# Fitting a Minibinder to a Bacterial Thioredoxin-like Protein

A surface that mixes tryptophan rings with charged side chains poses a chemical problem: a binder must cover the rings while giving nearby charges either partners or access to water. Here that surface belongs to a bacterial thiol-disulfide isomerase or thioredoxin, and the binder is a helical miniprotein of 78 residues.

Target sequence: MKKKIMVVLFTAFTVVLSAQTREFSGEALTDVFLTTAGKDITLSEILEANKGKTLFIDIWASWCKDCIESVPKLKTLHEKYEDVTFVFLSLDRSVEGWEKGLAKYELNYGQHYYIKAGWKGSPFCKSIKLDWIPRYLVVNPEGKIELFKAIETDDTQLINTLNQTIQ

Starting binder: QTPLQLQEAELKRQIAENDRQFVEVMRARMDMRRAAANGEVGPEEAAEFERQAEARLDALDAQKAQLLQQLQQVQQQQ

The two are predicted to dock like this:
């Protein structure tokens, strides 16, 4: 008679994957970013300040060609989804490079933060297994991840997620 | 023109060069990842490139951390 071991393994595997894709880890929540005013802020504090809002998160850098080429499309997306809060998280190598990039590419809307620990050092970047930029995520009003990964502004799953969260 | 001012300027130059090199390696790694995803390079070649890029990025990060520490020390002496 076959034992139920395979059913248990399947169920545990499914639960683990679901939890990882909807929750920021504790390490990610404590990661420290920098505001444009030069003050420290954690991911947890950013999420709490935006509770009740749908967030579109864009992880970018001014040296990233694909990121910069997406800027006009991001503006169109921002204008279309007026109730979505845009949050830009920068992987520029320095605060100076970040500030110059914001001015140069006229990113004058949304919230802007600098990832102080950088790509390799950031617990946030590690927790989402960041392997490409631009990287988009959507976070619902309760702070849960609704879209874990998109890299193009016209990604069908991204658009569907944004439409669902503004109902 | 003081020796400390010259040392500070040189440390800033080295940090800027480190940042430039880091960006070059990051761009190359992203290009290789795209090529591997498109099937243009084999998995062994992609893995070797990833290993080499990761090692270089680690070295550049360690160098920048040390340069920033030295810069802070020089600035505190002024």
């Amino acid at each position: 008679m076959k034992k139920k071991i395979m059913v248990v393994l399947f169920t545990a595997f499914t639960v683990v994957l679901s939890a990882q894709t909807r929750e920021f880890s504790g390490e990610a929540l404590t990661d420290v970013f920098l505001t444009t005013a030069g003050k420290d802020i954690t991911l947890s504090e950013i999420l709490e300040a935006n509770k009740g809002k749908t967030l579109f998160i864009d992880i970018w850098a001014s040296w990233c060609k694909d990121c910069i080429e997406s800027v006009p499309k991001l503006k169109t997306l921002h204008e279309k989804y007026e109730d979505v809060t845009f949050v830009f998280l920068s992987l520029d190598r320095s605060v100076e490079g970040w500030e110059k990039g914001l001015a140069k590419y006229e990113l004058n809307y949304g919230q802007h933060y600098y990832i102080k620990a950088g790509w390799k050092g950031s617990p946030f970047c590690k927790s989402i297994k960041l392997d490409w930029i631009p990287r988009y995520l959507v976070v619902n009003p309760e702070g849960k991840i609704e879209l874990f990964k998109a890299i193009e502004t016209d990604d069908t799953q991204l658009i569907n997620t944004l439409n669902q969260t503004i109902q | 023109q003081t020796p400390l001012q010259l040392q500070e300027a040189e440390l800033k130059r080295q940090i800027a060069e480190n940042d430039r090199q880091f960006v070059e390696v990051m761009r190359a790694r992203m290009d290789m990842r795209r090529a591997a995803a498109n099937g243009e390079v084999g998995p062994e070649e992609a893995a070797e490139f990833e290993r080499q890029a990761e090692a270089r990025l680690d070295a550049l990060d360690a160098q920048k951390a040390q340069l920033l520490q030295q810069l802070q020390q020089v600035q505190q002496q002024q």

All structures and binding effects below are computed predictions, not experimental measurements. Each candidate mutates the binder that is the running best, initially the starting design, and is compared with it.

## Candidate 1

Problem: What does Asp19Phe do in helix 1?

Solution: The predicted effect is strongly negative. Binder Asp19 lies against target Arg93 and forms a salt bridge with it, whereas the mutant cannot be placed reliably. Replacing a charge partner with a bulky, neutral ring is a plausible cause.

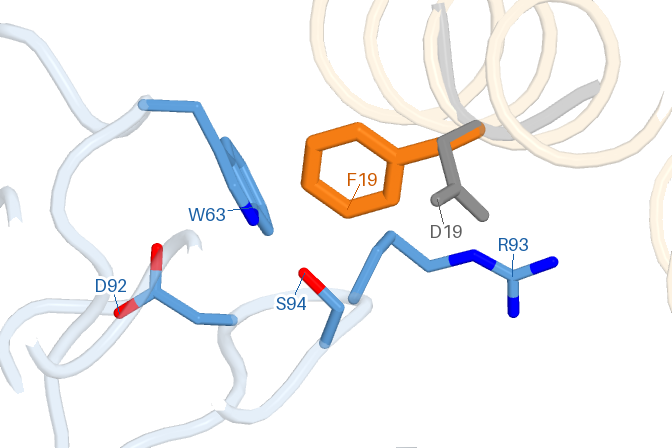
Asp19Phe laid onto the earlier pose, with the old side chain gray, the new one orange, and target Trp63, Asp92, Arg93 and Ser94 blue. These views use one predicted model apiece and draw its polar contacts as dashes; the discussion ignores those that don't recur across predictions.

## Candidate 2

Problem: How does Phe22Asp, in helix 1, fare?

Solution: Predicted binding is about the same. The aspartate keeps the ring's contact with target Arg93 and adds a salt bridge, but binder Asn18 loses its hydrogen bond to that arginine and binder Asp19 its salt bridge. Gains and losses seem to cancel.

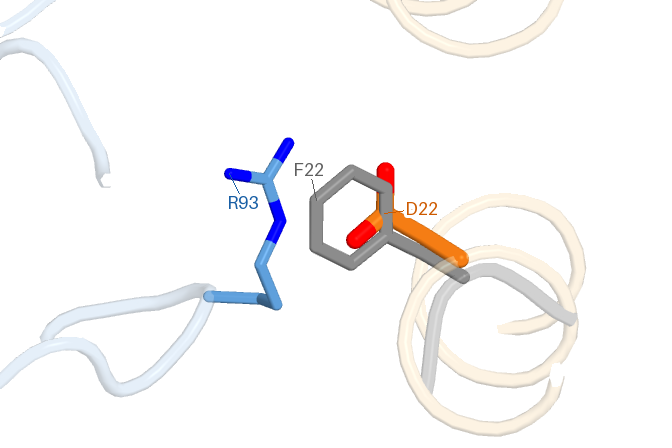
Phe22Asp beside target Arg93.

## Candidate 3

Problem: What follows from Met30Leu + Arg34Val, both in helix 1?

Solution: This is a far poorer predicted binder. Methionine reaches target Trp63, Trp132 and Ile133, while leucine reaches only Trp132. Valine also touches target Trp132 but lacks the arginine's salt bridge to target Asp66. Either loss could be responsible.

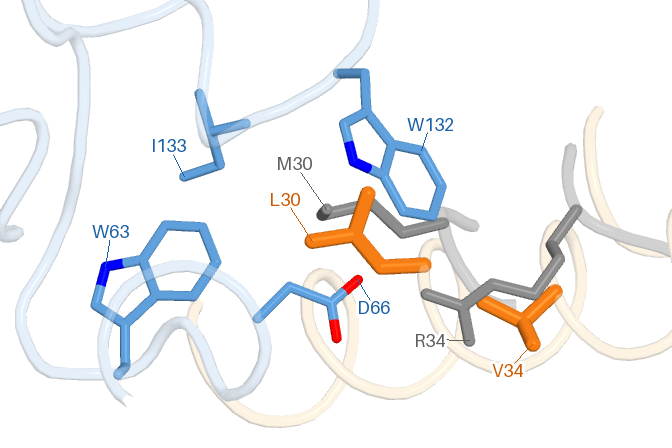
Met30Leu + Arg34Val with target Trp63, Asp66, Trp132 and Ile133.

## Candidate 4

Problem: How does helix 1 respond to Val23Lys?

Solution: The mutation has a large negative predicted effect. Lysine rests on target Trp63 as valine does, and binder Phe22 joins it there. However, binder Arg27 and Lys64 lose their hydrogen bonds to the target backbone, and binder Asp19 stops packing against target Arg93. A long, positive side chain may unsettle this cluster.

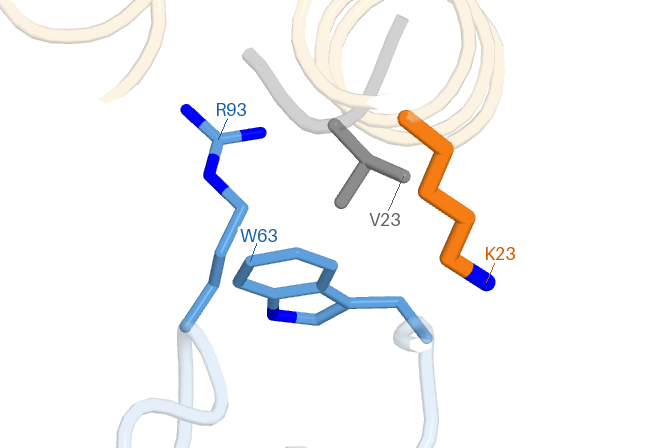
Val23Lys with target Trp63 and Arg93.

## Candidate 5

Problem: What comes of adding a hydroxyl in helix 1 through Phe22Tyr?

Solution: The result is a better predicted binder and becomes the running best. The ring still lies against target Arg93, and binder Arg27 gains packing with target Trp63. Tyrosine may suit these polar surroundings, though no new hydrogen bond explains the gain.

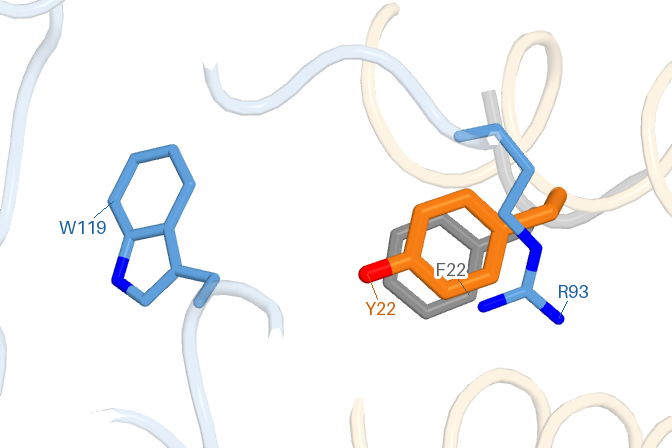
Phe22Tyr with target Arg93 and Trp119.

## Candidate 6

Problem: What happens with Met30Val + Lys64Tyr, one in each helix?

Solution: The predicted effect is strongly negative. In the running best, Met30 touches target Trp132 and Ile133, and binder Lys64 hydrogen-bonds to the backbone of target Arg93. No dependable arrangement emerges for the mutant, so its contacts are unknown and neither mutation can be singled out.

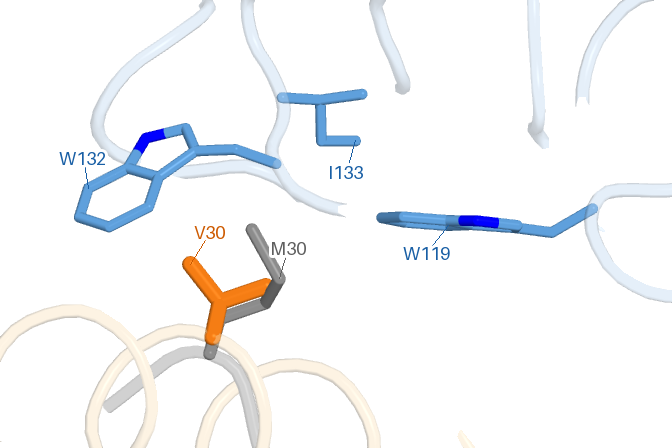
Met30Val with target Trp119, Trp132 and Ile133.

## Candidate 7

Problem: How does Met30Arg + Glu54Lys, making both helices more positive, compare?

Solution: The predicted effect is roughly neutral, and neither mutation is kept. Binder Arg30 trades methionine's nonpolar contacts for salt bridges to target Asp66 and Glu69, although it and binder Arg27 approach the positive target Lys65. Binder Lys54 loses the glutamate's bridge to target Lys120. These changes may offset each other.

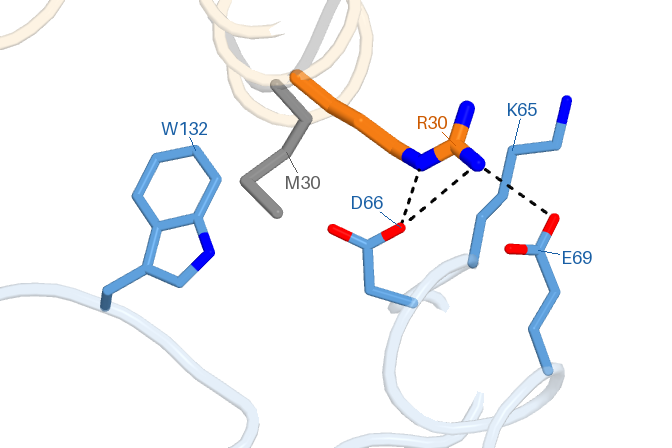
Met30Arg, with the old binder laid onto the new pose, near target Lys65, Asp66, Glu69 and Trp132.

## Candidate 8

Problem: What is the effect of Ala28Arg + Lys64Val?

Solution: The pair gives a poorer predicted binder. Position 28 in helix 1 has no lasting target contact either way. In helix 2, valine only grazes target Arg93, losing lysine's hydrogen bond to its backbone, and binder Met30 leaves target Ile133. Position 64 is the likelier cause, but is not tested alone.

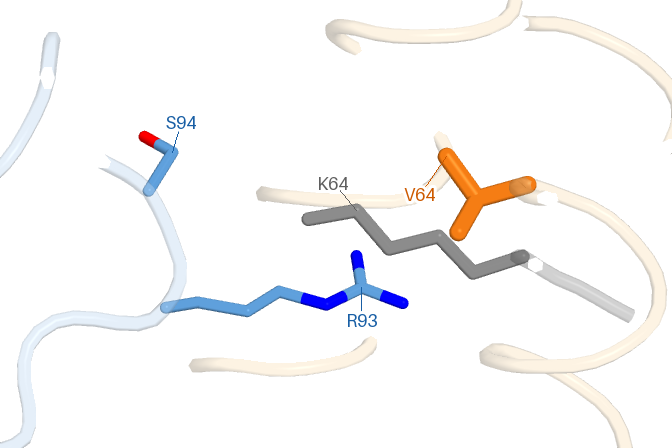
Lys64Val with target Arg93 and Ser94.

## Candidate 9

Problem: Where does Arg27Asp + Asp61Pro lead?

Solution: It leads to a much poorer predicted binder. In helix 1, position 27 gives up its packing against target Trp63 and its hydrogen bond to that residue's backbone. Binder position 61 loses its salt bridge to target Arg93, and proline may also distort helix 2.

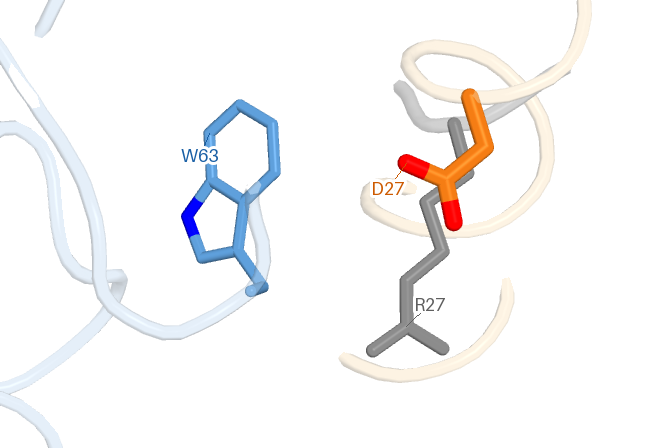
Arg27Asp beside target Trp63.

## Candidate 10

Problem: What does Arg34Tyr change in helix 1?

Solution: Its predicted effect is negative. Arginine pairs with target Asp66 and leans on target Trp132, whereas tyrosine merely brushes that ring, which also loses contact with binder Arg33. Leaving the target's acid without a partner probably contributes.

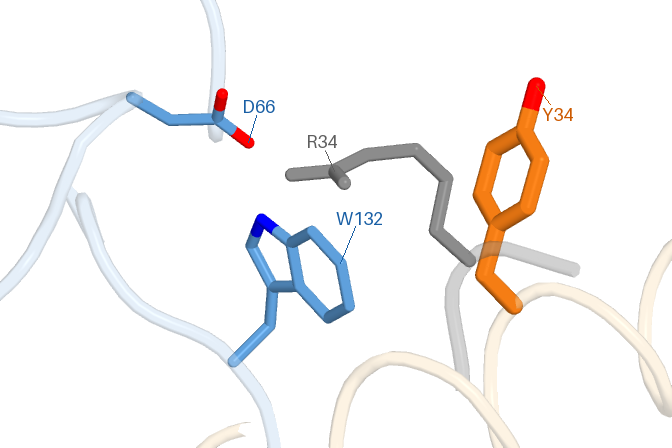
Arg34Tyr with target Asp66 and Trp132.

## Candidate 11

Problem: How does Met30Arg + Arg34Tyr, a turn apart in helix 1, fare?

Solution: The predicted effect is positive, and both mutations join Tyr22 in the running best. Binder Arg30 takes over the salt bridge to target Asp66 and retains contact with target Trp132, though it leaves target Ile133 and sits against the like-charged target Lys65. Binder Tyr34 now hydrogen-bonds to the same aspartate and packs against both it and the tryptophan.

Since Arg34Tyr alone is unfavorable, its value depends on position 30. Arginine there apparently supplies the charge that tyrosine removes.

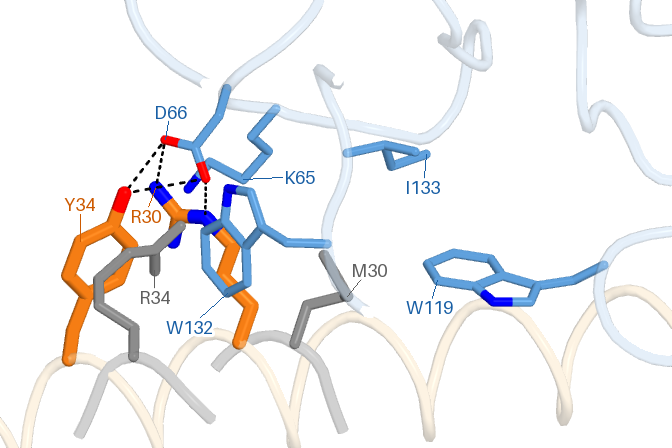
Met30Arg + Arg34Tyr with target Lys65, Asp66, Trp119, Trp132 and Ile133.

## Candidate 12

Problem: What results when Arg27Met + Lys64Ile removes a charge from each helix?

Solution: A far poorer predicted binder results. Hydrogen bonds to the backbones of target Trp63 and Arg93 disappear, since neither new side chain can donate one. Methionine scarcely reaches target Lys65, and binder Tyr34 loses its hydrogen bond to target Asp66. Isoleucine does pack against target Arg93, but this seems too little compensation.

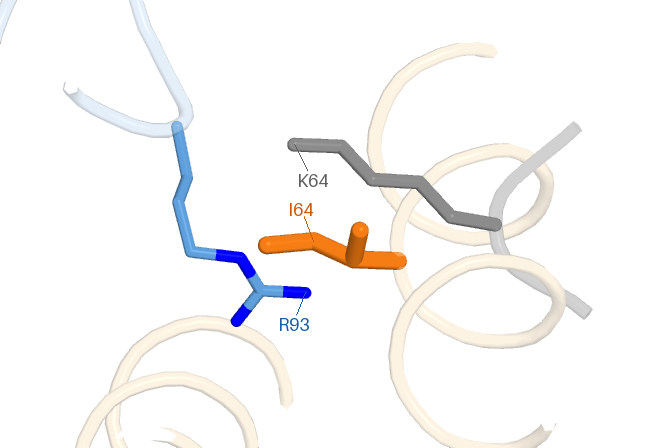
Lys64Ile beside target Arg93.

## Candidate 13

Problem: What does Met26Leu + Arg29His do in helix 1?

Solution: The predicted effect is large and negative. Binder Met26 spans target Trp63 and Trp119, while binder Arg29 only skims target Trp119 and Asp131. The mutant's placement is too uncertain to show contacts. Branched leucine may fit the rings less well than flexible methionine, but histidine could also contribute.

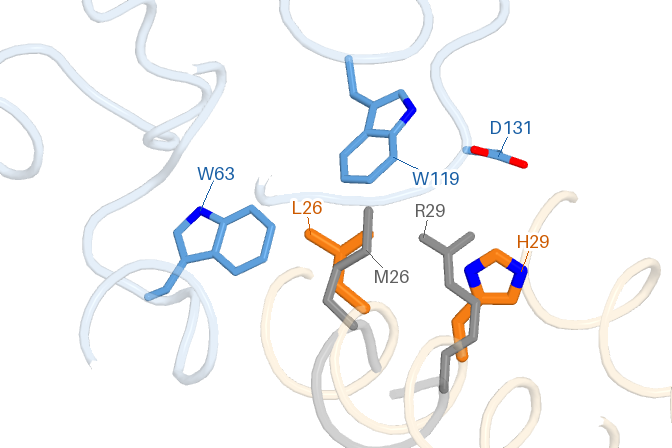
Met26Leu + Arg29His with target Trp63, Trp119 and Asp131.

## Candidate 14

Problem: How does Asn18Val, in helix 1, compare?

Solution: Predicted binding is essentially unchanged, and the running best keeps Asn18. Valine drops the hydrogen bond to target Arg93 and finds no stable contact, while binder Arg30 stops packing against target Lys65. The bond seems dispensable, perhaps because the target arginine has several other partners.

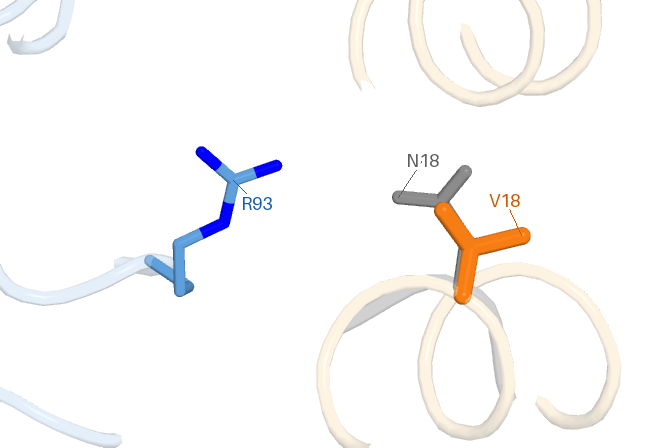
Asn18Val with target Arg93.

## Candidate 15

Problem: What follows from Asp19Asn + Ala36Val in helix 1?

Solution: This candidate is a poorer predicted binder. Asparagine still lies against target Arg93, but offers a hydrogen bond in place of a salt bridge. Binder position 36 makes no consistent target contact before or after, so the missing charge is the more likely cause.

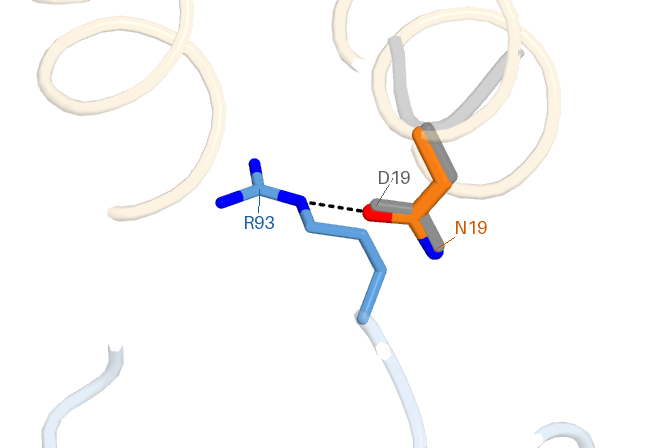
Asp19Asn beside target Arg93.

## What the target wants

The overall best is candidate 11, which carries Phe22Tyr + Met30Arg + Arg34Tyr and is a far better predicted binder than the start, with a confidently modelled interface.

Final binder: QTPLQLQEAELKRQIAENDRQYVEVMRARRDMRYAAANGEVGPEEAAEFERQAEARLDALDAQKAQLLQQLQQVQQQQ

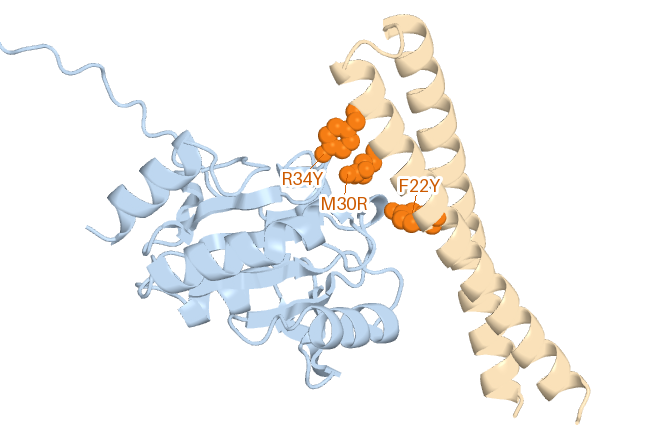
The final complex, with the target pale blue, the binder pale orange, and the side chains that differ from the start as orange spheres.

Around target Arg93, the predictions favor acids at binder positions 19 and 61 and tyrosine at 22, while position 18 tolerates valine. They favor nonpolar binder Val23 and Met26 against target Trp63, with the methionine also reaching target Trp119. Binder Arg30 and Tyr34 work as a pair at target Asp66 and Trp132.

Long hydrogen-bond donors, binder Arg27 and Lys64, appear preferred for reaching the target backbone, although the evidence for them, as for positions 26 and 61, comes from double mutations. Binder Arg33 bonds to the backbone of target Asp131, and binder Glu54 and Asp58 pair with target Lys120, but none is tested individually.

The predictions discourage neutralizing binder position 19, placing lysine at 23, stripping out the donors at 27 and 64, or leaving target Asp66 without a positive partner.